Designing a minibinder for a YCII-related protein

The target is a YCII-related domain-containing protein from Actinomycetes.

Target sequence: MRYMILISTDADAAKQWDEDPTVFDDAHRRLSIELQRTGELVDGNELDPDDATVIGTHRGQVLSMRGPFTEGVEVVGGYYVVDVAAQERAVEIAGMLAETRFSPVEIRRLMH

Starting binder: SVVEEVLRIIRSLPEEEAVREIHDILRRQGFPEAIRILREIARREGVDLIFDDRNPLALRAQIRDLVREVNA

Folding the sequences together gives this model.
């Protein structure tokens, strides 16, 4: 089963990163080592929190706007895709991220 | 060259400043090239590190590892 792990960030999370960046880096390094050993990592990347464009339609016209879809202060800053035996393993992997202390980490199952 | 610029930063700045500046430089190169540069610096400096080339989210952690080992 494949799960996407969505890592959100906001101004408060960014401040915590500035105060103790090693905690976040160490968690990603440990996770990288473990997932490479187990073969569970399918994909992962950082997403630029300042480069988001929203596309929609209005009266049959395609419109585009800069910024996140909502006016909220949270944006997706990164993701993993993991191939795991059960949902509980995806939850365990997400729980290894230091980000869970400061901002939401969301897990969604891939349909295919 | 980017390798020489990164080495200069490693040798001249405190760890957290060096990591931040090197990460900014390397993310502009693209992830495969970033890893190639880290491997080349490790080779030149005789540092025994294995770099993960599959996870961009661990790039900054691997930069920190290299900075620490070169300055050890």
């Amino acid at each position: 089963m494949r799960y996407m792990i969505l890592i959100s960030t906001d101004a408060d999370a960014a401040k915590q990163w500035d105060e103790d960046p090693t905690v976040f880096d160490d968690a990603h390094r440990r996770l990288s080592i473990e997932l490479q050993r187990t073969g569970e990592l399918v994909d992962g990347n950082e997403l630029d929190p300042d480069d988001a464009t929203v596309i929609g339609t209005h009266r049959g016209q395609v419109l585009s706007m800069r910024g996140p879809f909502t006016e909220g202060v949270e944006v997706v800053g990164g993701y993993y895709v993991v191939d795991v035996a059960a949902q509980e393993r995806a939850v365990e992997i997400a729980g290894m991220l230091a980000e869970t202390r400061f901002s939401p980490v969301e897990i969604r199952r891939l349909m295919h | 060259s980017v390798v020489e610029e990164v080495l200069r930063i490693i040798r001249s700045l405190p760890e957290e400043e060096a990591v931040r500046e090197i990460h900014d430089i390397l993310r502009r190169q693209g992830f495969p090239e970033a890893i190639r540069i880290l491997r080349e610096i490790a080779r030149r400096e005789g540092v025994d590190l294995i770099f993960d080339d599959r996870n961009p989210l661990a790039l900054r952690a691997q930069i920190r590892d290299l900075v620490r080992e070169v300055n050890a």

All structures and changes in binding described here are predictions, not measurements.

What happens with leucine in place of the binder's Asp52, tyrosine in place of Arg60 and histidine in place of Arg64? Asp52, in a loop, hydrogen-bonds to the target's Ser32, while both arginines, on the fourth helix, form salt bridges with its Asp25. Predicted binding is much weaker, and the design has no reliable placement. Removing three polar links at once is probably too costly.

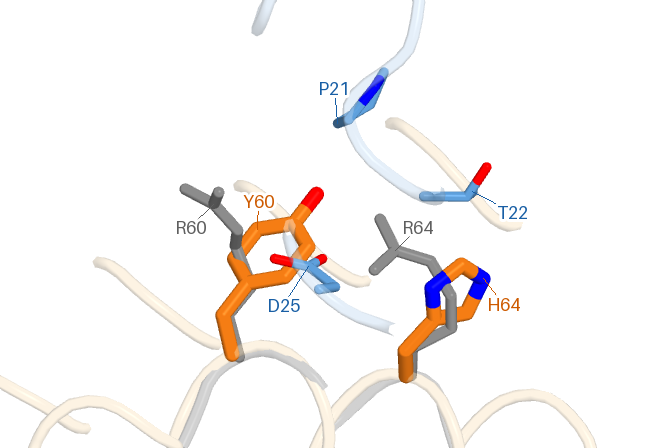
Tyr60 and His64, overlaid on the earlier pose near the target's Pro21, Thr22 and Asp25, with old side chains gray, new ones orange and target residues blue. The close-ups each come from a single predicted structure, whose polar contacts are dashed; the text counts only contacts that most of the models share.

How does the binder fare with phenylalanine in place of Pro56, serine in place of Ala58 and glutamate in place of Arg64? Pro56 rests on the target's Gly44 and Asn45, Ala58 grazes its His28 and Ser32, and Arg64 meets its Thr22 and Asp25. The modelled interface deteriorates sharply, leaving the pose uncertain. Glutamate may repel Asp25, though any of the mutations could contribute.

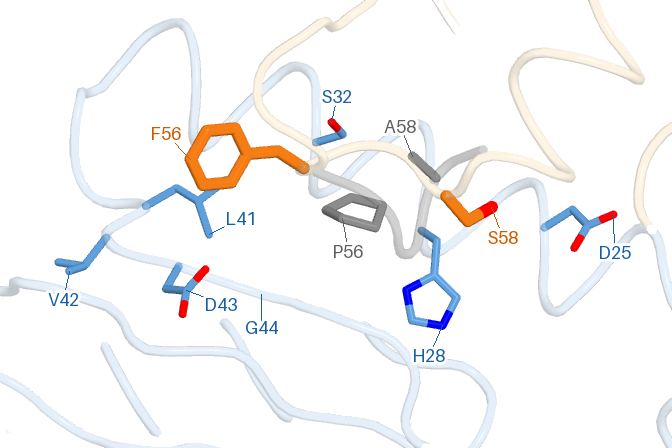
Phe56 and Ser58, overlaid on the earlier pose near the target's His28, Ser32 and Gly44.

What about lysine in place of Ala61 and leucine in place of Asp65? Ala61 lies against the target's Asp25 and Arg29, and Asp65 forms a salt bridge with that arginine. This design is far inferior by the score and finds no dependable pose. Trading a negative charge for a positive one beside Arg29 is a plausible cause.

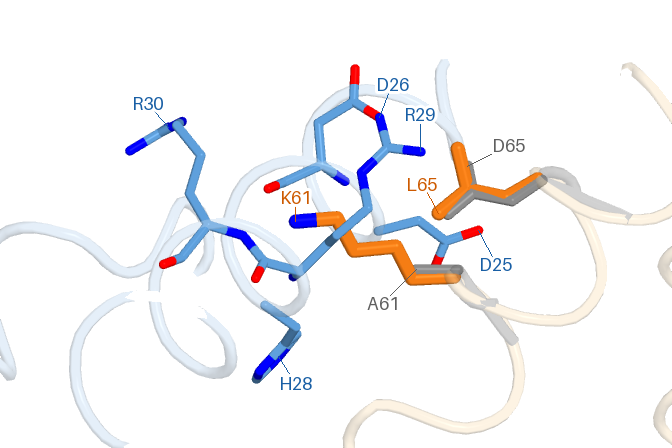
Lys61 and Leu65, overlaid on the earlier pose near the target's Asp25 and Arg29.

What follows from histidine in place of Glu16, phenylalanine in place of Leu57 and isoleucine in place of Arg64? Glu16, on the second helix, skims the target's Pro21 and Thr22. Leu57 nestles among the target's His28, Gly44, Asn45, Glu46 and Tyr80, and Arg64 pairs with its Asp25. By the model, binding is much less likely. No trustworthy pose emerges, and the lost Arg64 salt bridge is one suspect.

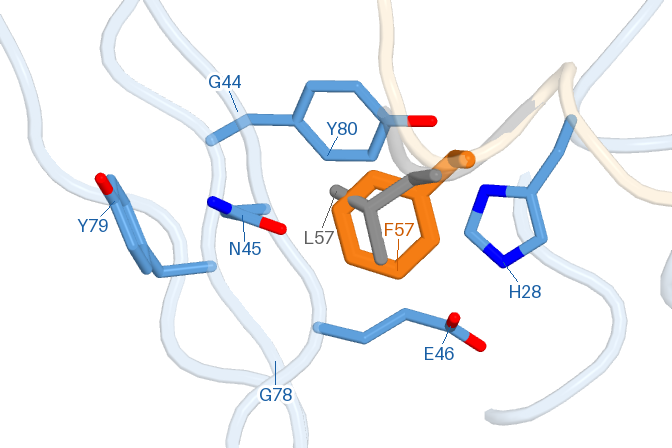
Phe57 among the target's His28, Glu46 and Tyr80.

At the same positions, how do asparagine in place of Glu16, glutamine in place of Leu57 and leucine in place of Arg64 compare? The originals supply the light touch on the target's Thr22, the packing against its Tyr80 and a bridge to its Asp25. Predicted binding is weaker, with the placement in doubt. Polar glutamine may suit the pocket poorly, and leucine cannot replace arginine's charge.

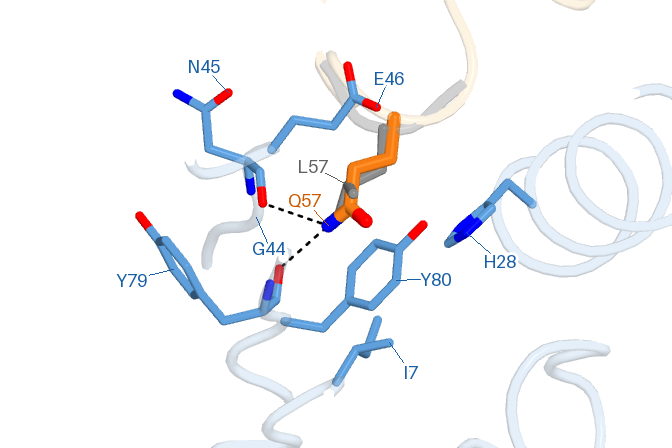
Gln57 near the target's Ile7, His28 and Tyr80.

What is the effect of glutamine in place of Arg54 and lysine in place of Arg68? From the loop, Arg54 hydrogen-bonds to the backbone of the target's Leu41, while Arg68 only brushes its Thr22. The score is essentially unchanged, and the starting binder remains the current lead. Gln54 just grazes Leu41 and Lys68 makes no lasting contact, suggesting that neither arginine is essential.

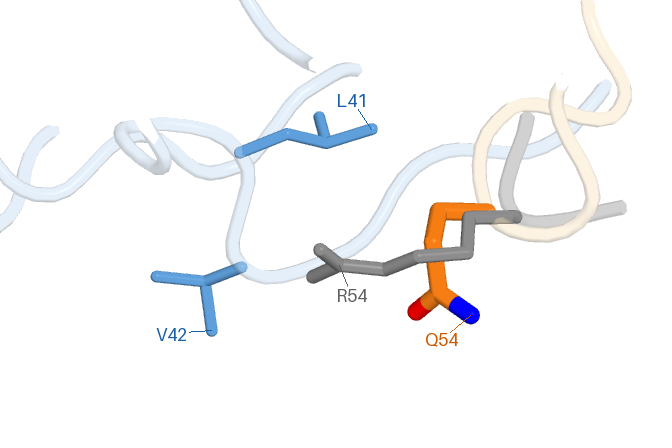
Gln54 beside the target's Leu41 and Val42.

How does the model treat methionine in place of Arg60 and leucine in place of Ala61? Arg60 bridges to the target's Asp25, and Ala61 sits against its Asp25 and Arg29. The modelled interface deteriorates greatly, and no convincing pose remains. Two greasy side chains probably make poor partners for this charged patch.

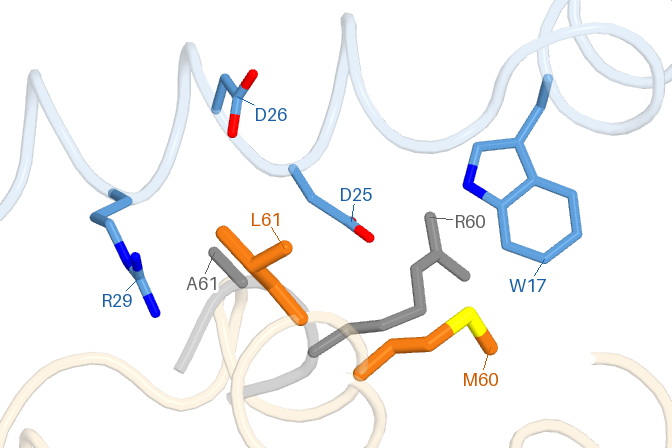
Met60 and Leu61 near the target's Trp17, Asp25 and Arg29.

What comes of tyrosine in place of Arg54 and alanine in place of Leu57? Arg54 reaches the backbone of the target's Leu41, and Leu57 occupies the pocket by its His28 and Tyr80. The design is inferior by the score, its pose unresolved. Since Arg54 has already proved replaceable, the space left empty by alanine is the likelier problem.

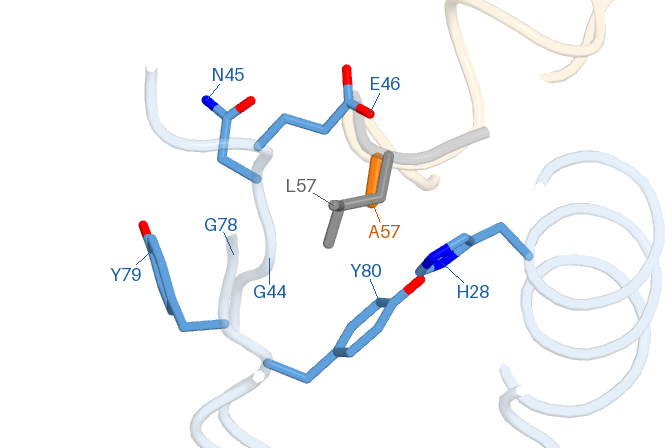
Ala57 facing the target's His28, Glu46 and Tyr80.

And leucine in place of Pro56 with lysine in place of Leu57? Both original residues pack against the target's strand at Gly44 and Asn45. Predicted binding is far weaker, without a settled pose. Lysine may pay a price for burying its charge, and losing proline may loosen the start of the helix.

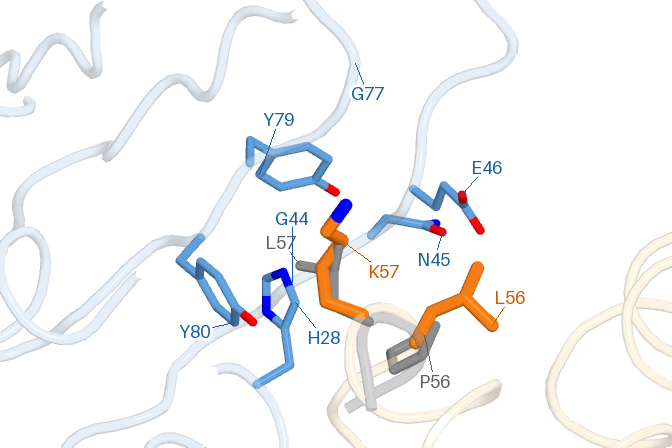
Leu56 and Lys57 near the target's Gly44, Asn45 and Tyr80.

What if leucine in place of Pro56 comes with tyrosine in place of Arg60? The proline touches the target's Gly44 and Asn45, and the arginine pairs with its Asp25. The model finds this design much less likely to bind and cannot place it reliably. Both the compact ring and the salt bridge are gone, and either loss could matter.

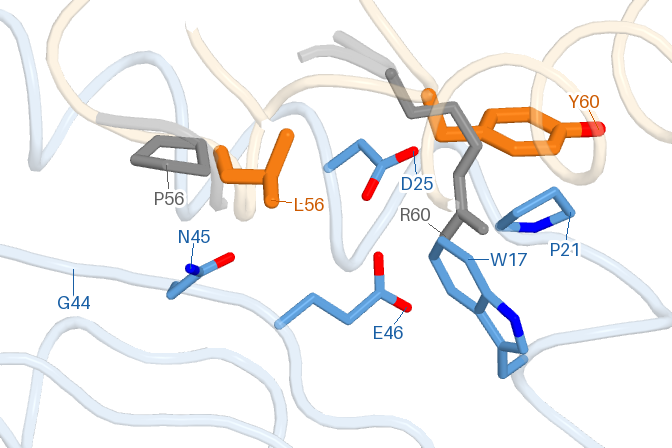
Leu56 and Tyr60 near the target's Asp25, Gly44 and Asn45.

How do glutamate in place of Pro56 and lysine in place of Arg68 work out? Pro56 leans on the target's Gly44 and Asn45, whereas Arg68 hardly reaches its Thr22. The modelled interface deteriorates, and the pose is doubtful. Lys68 appeared harmless earlier, so suspicion falls on exchanging rigid proline for a flexible acid near the target's Glu46.

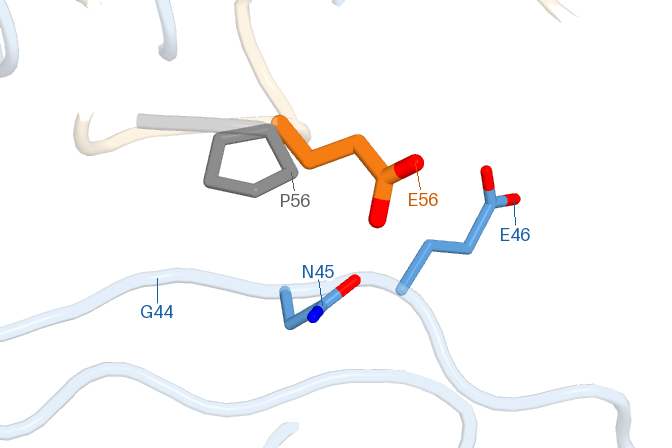
Glu56 beside the target's Gly44, Asn45 and Glu46.

What do phenylalanine in place of Leu57 and serine in place of Ala61 do together? Leu57 sits in the pocket by the target's His28 and Tyr80, and Ala61 against its Asp25 and Arg29. Predicted binding is stronger, and this design becomes the current lead. Phe57 keeps leucine's partners and adds the target's Ile7, Gly78 and Tyr79, while Ser61 touches its neighbors only lightly. The binder's Asp52 gains a hydrogen bond to the target's Gln36, and the binder's Asn55 slips off the target's Leu41. The ring probably fills the pocket better, though serine may share the credit. The earlier setback with Phe57 may therefore have come from its companion mutations.

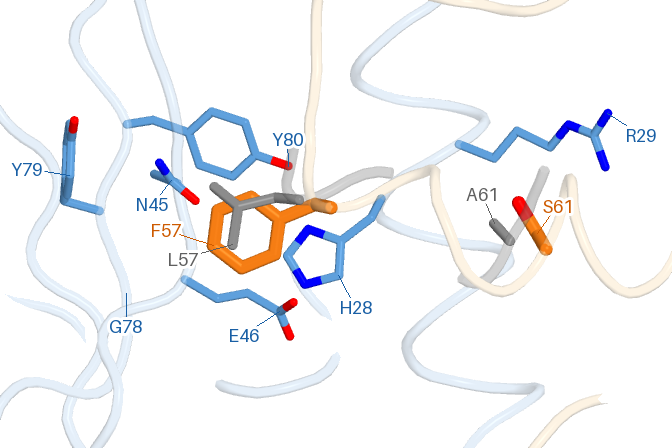
Phe57 and Ser61 with the target's His28, Arg29, Gly78, Tyr79 and Tyr80.

On this new lead, what is the result of arginine in place of Glu21, histidine in place of Arg54 and isoleucine in place of Val67? Only Arg54 has steady contacts, with the target's Gln36 and Leu41 backbone. The design is superior by the score, and all three mutations are carried forward. His54 keeps only the packing on Gln36, and Arg21 and Ile67 stay clear of the target. Elsewhere, salt bridges form from the binder's Arg27 and Arg60 to the target's Asp48 and Glu46, respectively, and Ser61 hydrogen-bonds to the backbone of the target's Asp25. The benefit seems indirect and cannot be assigned to one mutation.

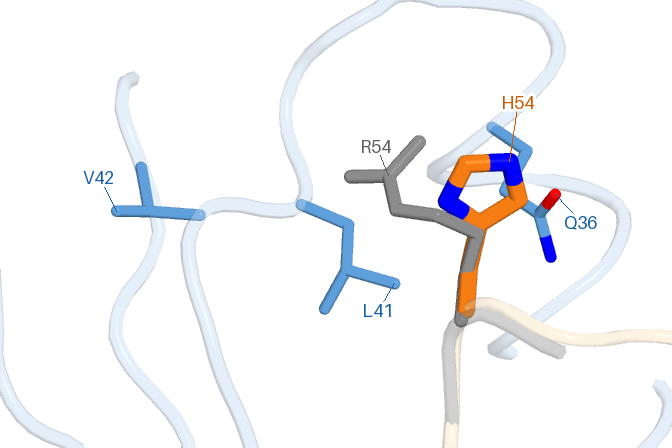
His54 near the target's Gln36, Leu41 and Val42.

What happens with glutamine in place of Glu16 and methionine in place of Arg60? Glu16 skims the target's Pro21 and Thr22, while Arg60 now packs on its Trp17 and bridges to its Asp25 and Glu46. Predicted binding is much weaker, and the pose becomes unreliable. Methionine offers a long side chain but no charge, so losing both bridges is the likely reason.

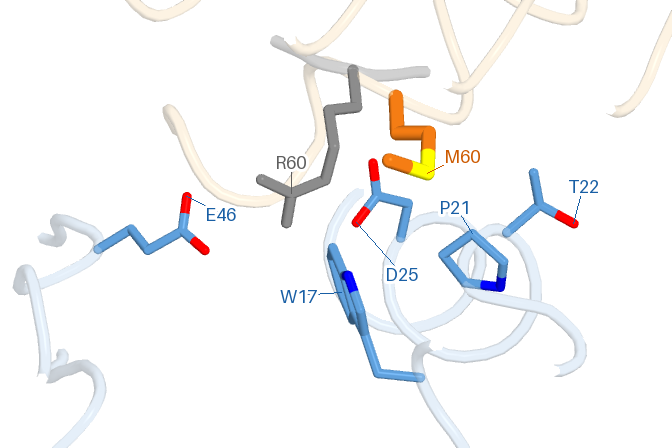
Met60 near the target's Trp17, Asp25 and Glu46.

What about a single mutation, aspartate in place of Gln62? This glutamine on the fourth helix has no lasting contact with the target. The modelled interface improves, making this the current lead. Asp62 forms a salt bridge with the target's Arg29, and His54 gains a hydrogen bond to its Gln36. The new charge pairing apparently outweighs the packing lost between Pro56 and the target's Gly44, and between Phe57 and its Tyr79.

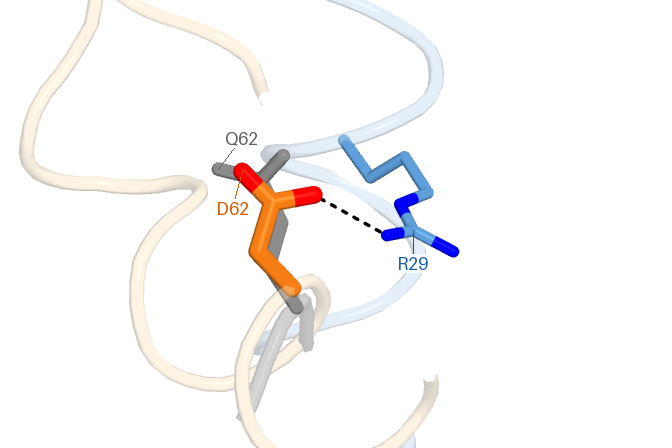
Asp62 beside the target's Arg29.

How does valine in place of Asp62 compare? The aspartate is paired with the target's Arg29. By the model, the design is far less likely to bind. Val62 scarcely touches Arg29, and His54 loses its hydrogen bond. A new backbone hydrogen bond from the binder's Ile50 to Arg29 seems unable to make up for the missing charge.

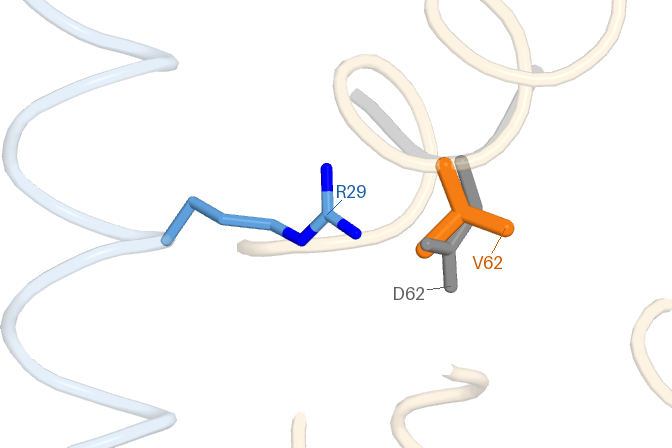
Val62 beside the target's Arg29.

And lysine in place of Asp62, the same partner of the target's Arg29? This design is greatly inferior by the score. Lys62 makes little contact with Arg29, as expected of like charges. Phe57 regains the target's Tyr79, but His54 loses its bond to the target's Gln36 and Asn55 its packing on the target's Tyr80. Together, the variants suggest that position 62 favors a negative charge.

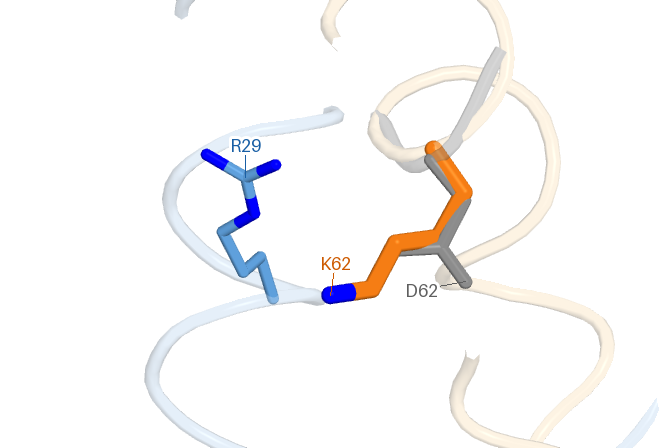
Lys62 beside the target's Arg29.

What does glutamate in place of Asp65 do? Asp65 also forms a salt bridge with the target's Arg29. Predicted binding is weaker, so aspartate stays. Glu65 keeps the bridge and Phe57 regains the target's Tyr79, but Asp62 and the Ser61 backbone lose their bonds to Arg29, and Asn55 no longer packs on the target's Tyr80. The longer side chain may disturb the network around the arginine.

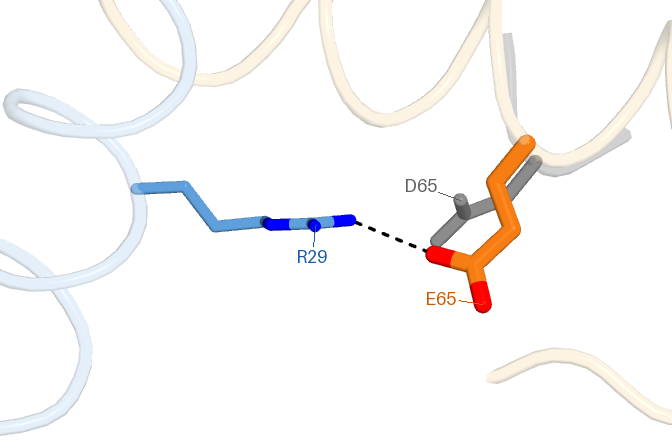
Glu65 beside the target's Arg29.

The best design overall carries Arg21, His54, Phe57, Ser61, Asp62 and Ile67. It is far superior to the start by the score, and its interface is predicted with confidence.

Final binder: SVVEEVLRIIRSLPEEEAVRRIHDILRRQGFPEAIRILREIARREGVDLIFDDHNPFALRSDIRDLIREVNA

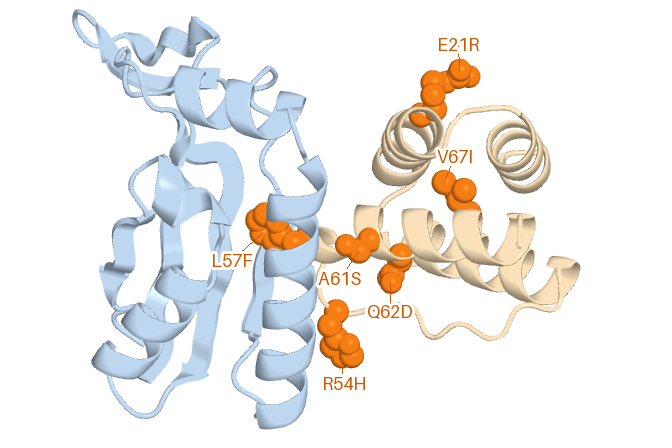
The final complex, with the target pale blue, the binder pale orange and side chains that differ from the start as orange spheres.

For this target, the predictions favor a helix with a large hydrophobic residue, preferably phenylalanine, at binder position 57, filling the pocket by the target's Ile7, His28 and Tyr80, with proline just before it. They favor arginines at binder positions 60 and 64 facing the target's Asp25, and aspartates at 62 and 65 around its Arg29, with a small residue such as serine at 61. In the binder's loop, polar Asp52, His54 and Asn55 supply hydrogen bonds to the target's Ser32, Gln36 and Tyr80, while the binder's Arg27 reaches the target's Asp48.

The predictions argue against replacing Pro56, Arg60 or Arg64, putting a tiny or polar residue at 57, or adding bulk at 61, although those changes were only tried in combination. Single mutations give the clearest cautions: avoid a hydrophobic or positive side chain at 62, and keep the acid at 65 short.